Editing a nanobody against a bacteriocin immunity protein

The target, a bacteriocin immunity protein from Eubacteriales: MNNSTWKSDPRLHAMDASKIALLASFADELASTPENERMRAFLNLNQKLQKESISFSADEKELLFDVLCESLSPPERQKAEMIRRLAGRLR

The starting nanobody: EVQLVESGGGLVQPGGSLRLSCVGSGRISDDTIWGWYRQAPGQEPEFLARILVDGTTYYADSVKGRFTISRDLAKSTVYLQMDYLKPEDTAVYYCNAVDLATAKKAWGQGTQVTVSS

The site is a mostly helical stretch near the target's N-terminus, running roughly from Trp6 to Asp28. Residues are numbered sequentially along each chain, not by an antibody scheme. All structures and binding outcomes here are computed, and none has been tested by experiment. Each variant is built on and compared with the reference, the best design so far, and every edit is in the binder.

Variant 1. The binder's Arg50 (CDR2) hydrogen-bonds to the target backbone at Leu12, His13 and Met15 and rests against His13, while Ala103 (CDR3) lies on target Ala24 and Ser25. Does R50Q/A103L weaken or strengthen the grip? Prediction: it weakens it greatly, and the reference stays. No reliable pose emerges. Glutamine may be unable to replace arginine's hydrogen bonds, or leucine may crowd the helix.

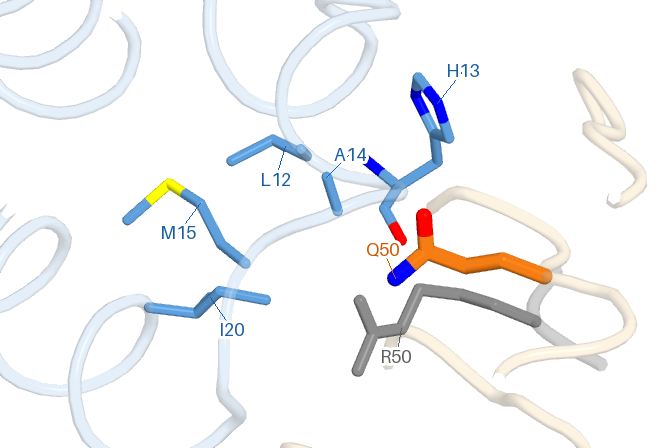
R50Q near target Leu12, His13 and Met15, with the old side chain gray, the new one orange and target residues blue. In every panel, a dashed line is a polar contact in that particular model; the text goes by what most predictions agree on, which may be fewer bonds.

Variant 2. The binder's Arg50 holds the target backbone, and Leu100 (CDR3) sits against target Trp6, Lys7 and Ala24. Is binding diminished in R50S/L100Y? Prediction: yes, severely, so both edits are dropped. The model cannot place the binder with confidence. Serine is probably too short to reach that backbone, though the bulky tyrosine could also be responsible.

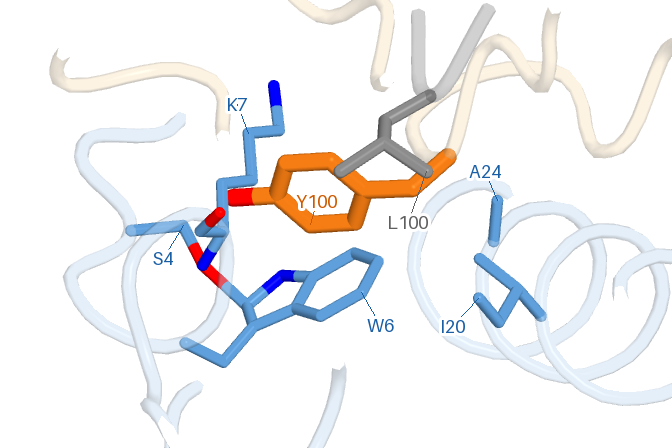
L100Y near target Trp6, Lys7 and Ala24, with the variant laid onto the reference's pose.

Variant 3. The binder's Asp31 (CDR1) forms a salt bridge with target Lys7, and Tyr58 (CDR2) leans on target Pro10 and His13. Is binding better after D31H/Y58H, or not? Prediction: it is much worse, and the reference stands. The pose is uncertain. Histidine at 31 removes the negative charge facing Lys7, a plausible cost that cannot be separated from the edit at 58.

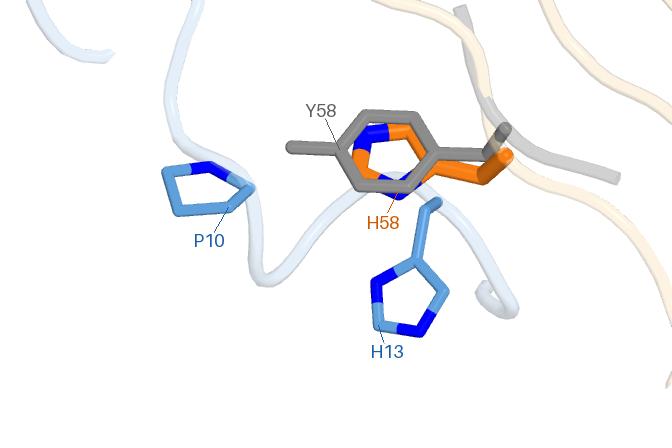
Y58H beside target Pro10 and His13.

Variant 4. The binder's Leu52 (CDR2) grazes target Ser8, Asp9, Pro10 and Leu12, and Ala101 (CDR3) just reaches target Asp28. Is L52Q/A101R favourable or unfavourable for binding? Prediction: strongly unfavourable, so neither edit is kept. No dependable pose appears, and such light original contacts hardly explain so large a loss.

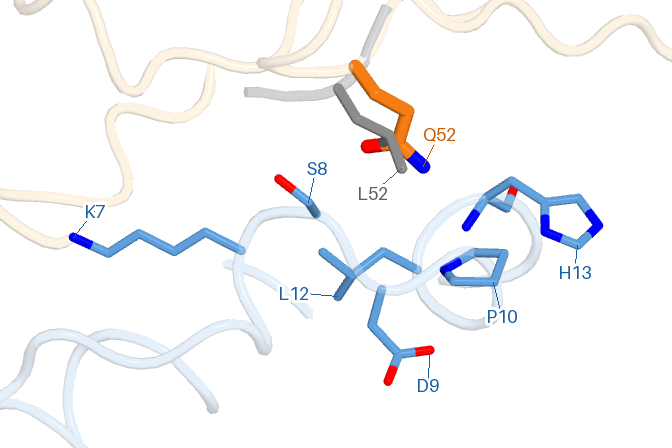
L52Q near target Ser8, Asp9, Pro10 and Leu12.

Variant 5. In the binder's CDR1, Asp31 pairs with target Lys7 and Ile33 meets target Leu12. Does D31E/I33R improve affinity? Prediction: no, affinity drops steeply, and the reference remains. The binder finds no convincing position. Glutamate preserves the charge, so the likelier culprit is arginine, which brings a long, charged chain to a hydrophobic contact.

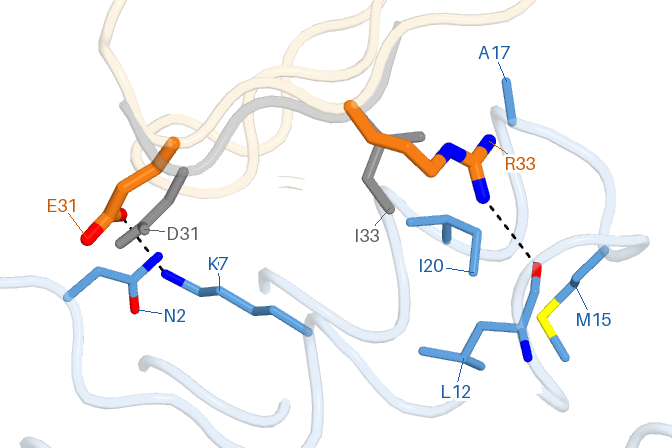
I33R and D31E near target Lys7, Leu12 and Ile20.

Variant 6. The binder's Tyr58 covers target Pro10 and His13, and Leu100 touches target Trp6, Lys7 and Ala24. Does Y58T/L100Y loosen or tighten the hold? Prediction: it loosens it sharply, and the variant is set aside. There is no trustworthy pose. Both variants carrying L100Y fare badly, suggesting that the ring fits poorly, but each includes another edit.

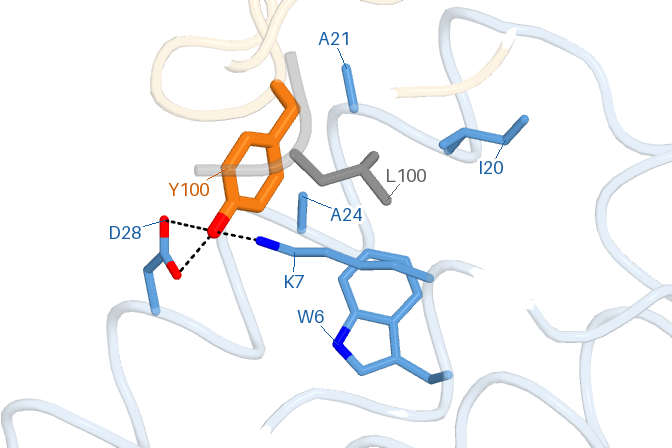
L100Y among target Trp6, Lys7, Ile20 and Ala24.

Variant 7. The binder's Leu52 skims the target from Ser8 to Leu12, while Val98 (CDR3) nestles against target Ala17, Ile20 and Ala21. Is binding reduced in L52A/V98I? Prediction: yes, it is reduced, and the reference is retained. The placement is unreliable. Alanine may leave a gap, or isoleucine's extra carbon may crowd the helix.

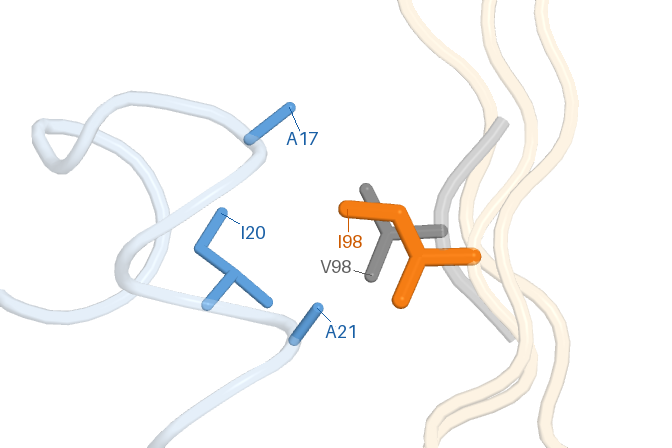
V98I facing target Ala17, Ile20 and Ala21.

Variant 8. The binder's Ile33 rests on target Leu12. Is binding better after I33V, or not? Prediction: not better, but about the same, so Ile33 stays. Val33 only brushes target Ile20, while the binder's Leu52 now settles onto Leu12, perhaps making up for the lost contact.

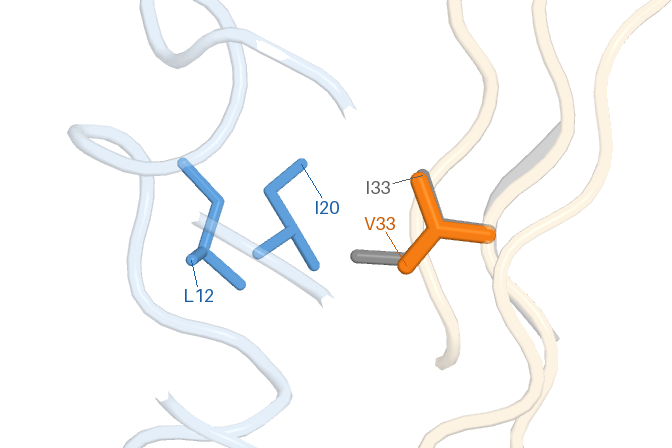
I33V between target Leu12 and Ile20.

Variant 9. The binder's Ile33 again starts against target Leu12. Is I33M favourable or unfavourable? Prediction: unfavourable, and it is discarded. No clear pose results. Methionine is hydrophobic but longer and more flexible, so this spot seems to prefer the compact, branched shape of isoleucine or valine.

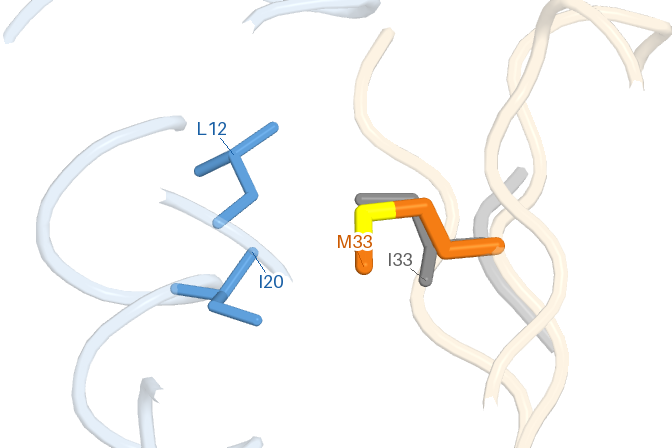
I33M near target Leu12 and Ile20.

Variant 10. The binder's Val98 lies on target Ala17, Ile20 and Ala21. Does V98F improve affinity? Prediction: no, affinity falls a long way, and Val98 stays. The model settles on no firm pose. The target's small alanines probably let the binder approach closely, leaving no room for a ring.

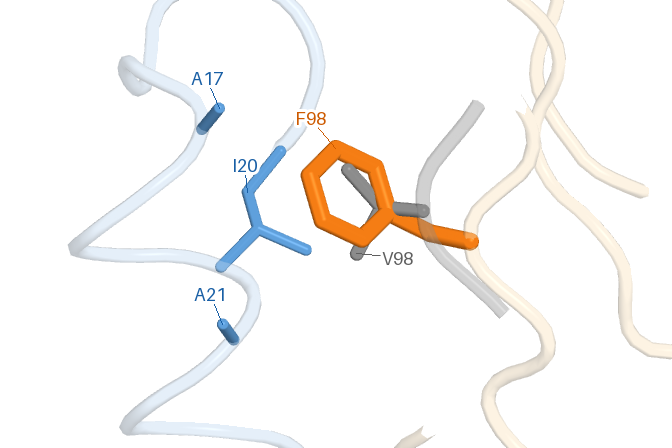
V98F facing target Ala17, Ile20 and Ala21.

Variant 11. The binder's Tyr58 contacts target Pro10 and His13, and Ala101 lightly touches target Asp28. Does Y58S/A101V weaken or strengthen the grip? Prediction: it strengthens it, and this variant becomes the reference. Ser58 keeps contact with His13 and adds a hydrogen bond to it, while Val101 merely grazes target Lys7. Elsewhere in the binder, Ile33 gains contact with target Ile20 and Leu52 with Leu12 and His13, though Leu100 loses Ala24. The binder may be seating itself more snugly around His13, but neither edit can be credited alone.

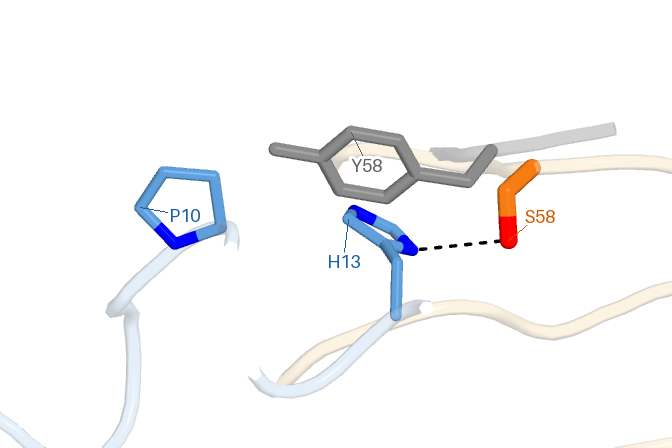
Y58S beside target Pro10 and His13.

Variant 12. In the binder's CDR2, Val53 now only brushes target Lys7, and Asp54 lies against target Ser8. Is binding diminished in V53I/D54Y? Prediction: yes, diminished, so the reference holds. Ile53 makes fuller contact with Lys7 and Tyr54 still meets Ser8, so the contacts do not explain the decline. Losing a negative charge near Lys7 is one possibility.

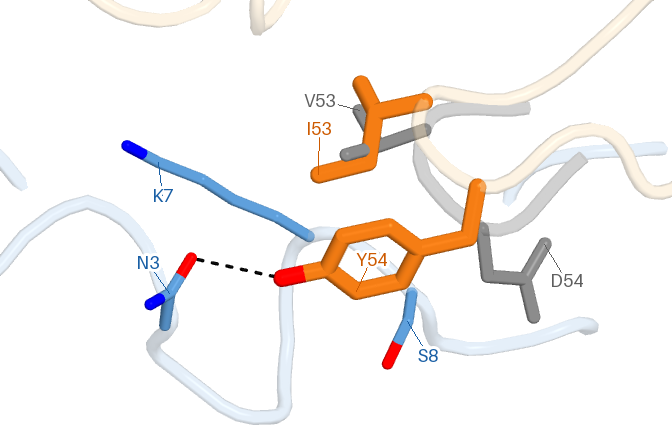
D54Y and V53I near target Lys7 and Ser8.

Variant 13. The binder's Lys105 (CDR3) touches target Ser18 and hydrogen-bonds to it. Is binding better after K105P, or not? Prediction: it is essentially unchanged, and the edit is not adopted. Pro105 leaves Ser18 and rests on target Ala21. A nonpolar contact apparently compensates for the hydrogen bond.

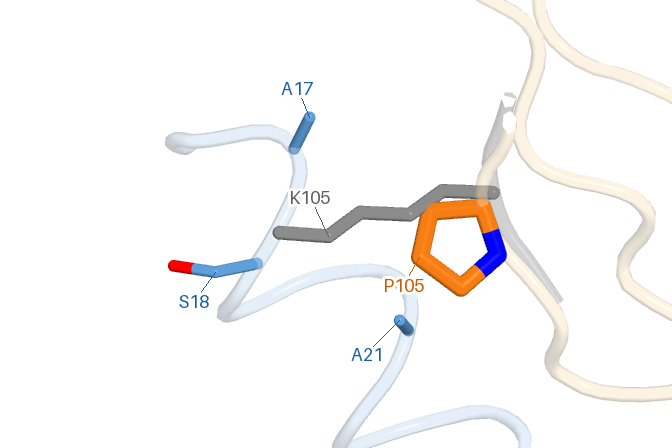
K105P near target Ala17, Ser18 and Ala21.

Variant 14. The binder's Leu52 now sits on target Leu12 and His13, and Leu100 on target Trp6 and Lys7. Is L52I/L100I favourable or unfavourable? Prediction: highly unfavourable, and both leucines remain. No credible pose is found. Isoleucine matches leucine in size but branches nearer the backbone, so shape probably matters at one or both positions.

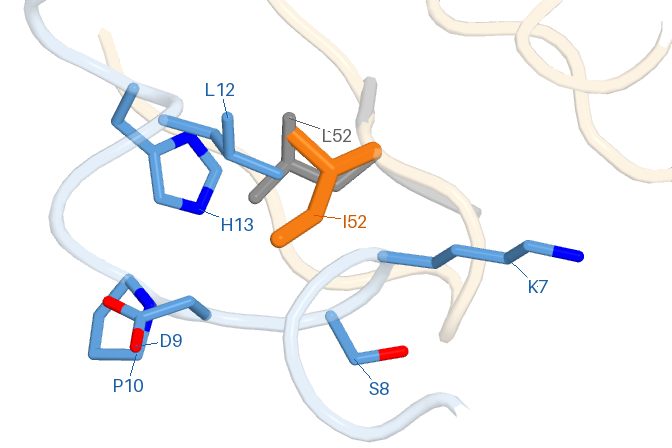
L52I near target Pro10, Leu12 and His13.

Variant 15. The binder's Lys105 still has its hydrogen bond to target Ser18. Does K105L improve affinity? Prediction: yes, affinity improves, and this is the new reference. Leu105 gives up the hydrogen bond but lies against both Ala17 and Ser18 of the target. It likely extends the hydrophobic patch that the binder's Val98 makes on this helix.

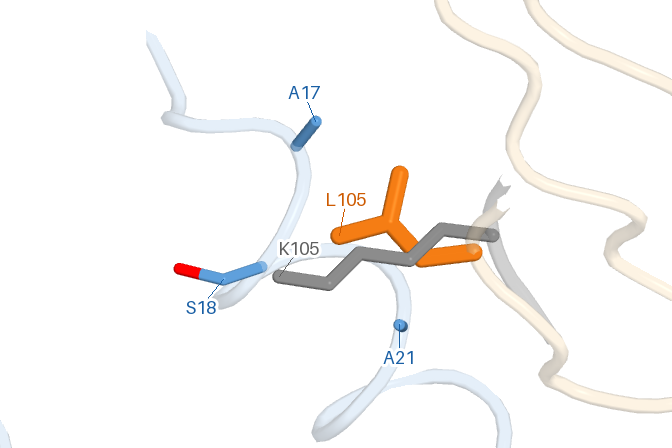
K105L near target Ala17, Ser18 and Ala21.

Variant 16. The binder's Asp31 forms its salt bridge with target Lys7, and Thr56 (CDR2) hydrogen-bonds to target His13. Does D31E/T56S weaken or strengthen the grip? Prediction: it strengthens it, and both edits are carried forward. Glu31 and Ser56 keep the same interactions, so the contacts leave the gain unexplained. Glutamate's longer reach or serine's smaller size may ease the geometry.

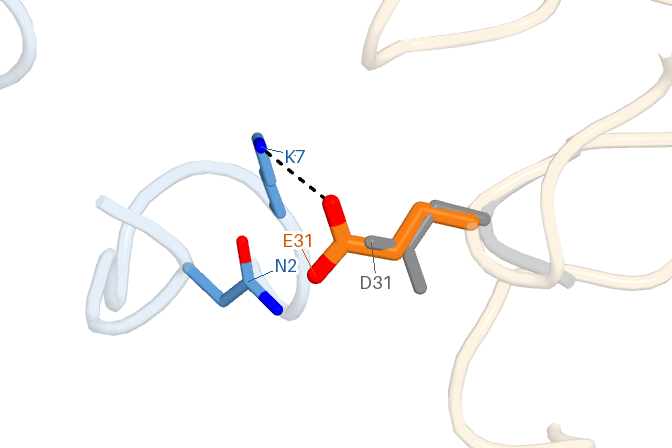
D31E near target Asn2 and Lys7.

The best design overall is variant 16, carrying D31E/T56S/Y58S/A101V/K105L. It is predicted to bind far better than the starting nanobody, with a confidently modelled interface.

Its sequence: EVQLVESGGGLVQPGGSLRLSCVGSGRISDETIWGWYRQAPGQEPEFLARILVDGSTSYADSVKGRFTISRDLAKSTVYLQMDYLKPEDTAVYYCNAVDLVTAKLAWGQGTQVTVSS

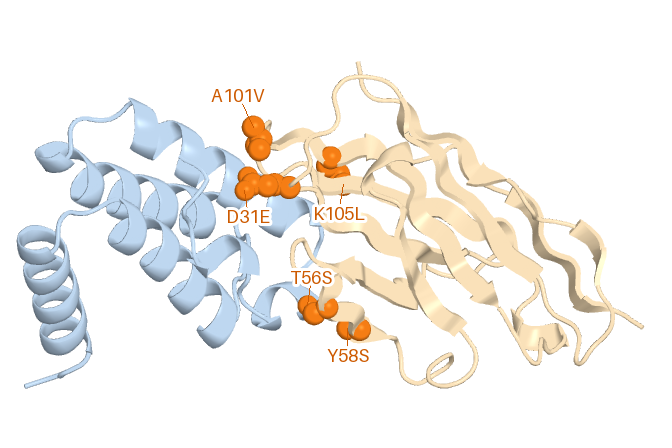
The final complex, with the target pale blue, the binder pale orange and side chains that differ from the start as orange spheres.

What does this target want from a binder? Around target His13, the predictions favor hydrogen bonding: the binder's Arg50 to the backbone of Leu12, His13 and Met15, and small hydroxyl side chains at 56 and 58 to His13 itself. Opposite target Lys7, they favor an acidic residue at 31.

Elsewhere they favor closely fitted nonpolar side chains. These are isoleucine or valine at binder position 33 near target Ile20, Leu52 on target Leu12 and His13, and Leu100 on target Trp6 and Lys7. The binder's Val98, Ala103 and Leu105 line the target helix from Ala17 to Ser25.

The clearest things to avoid are a ring at 98 and a long chain at 33, since single edits show both costs. The predictions also discourage replacing Arg50, Leu52 or Leu100, or enlarging 53 and 54 together, although that evidence comes only from paired edits.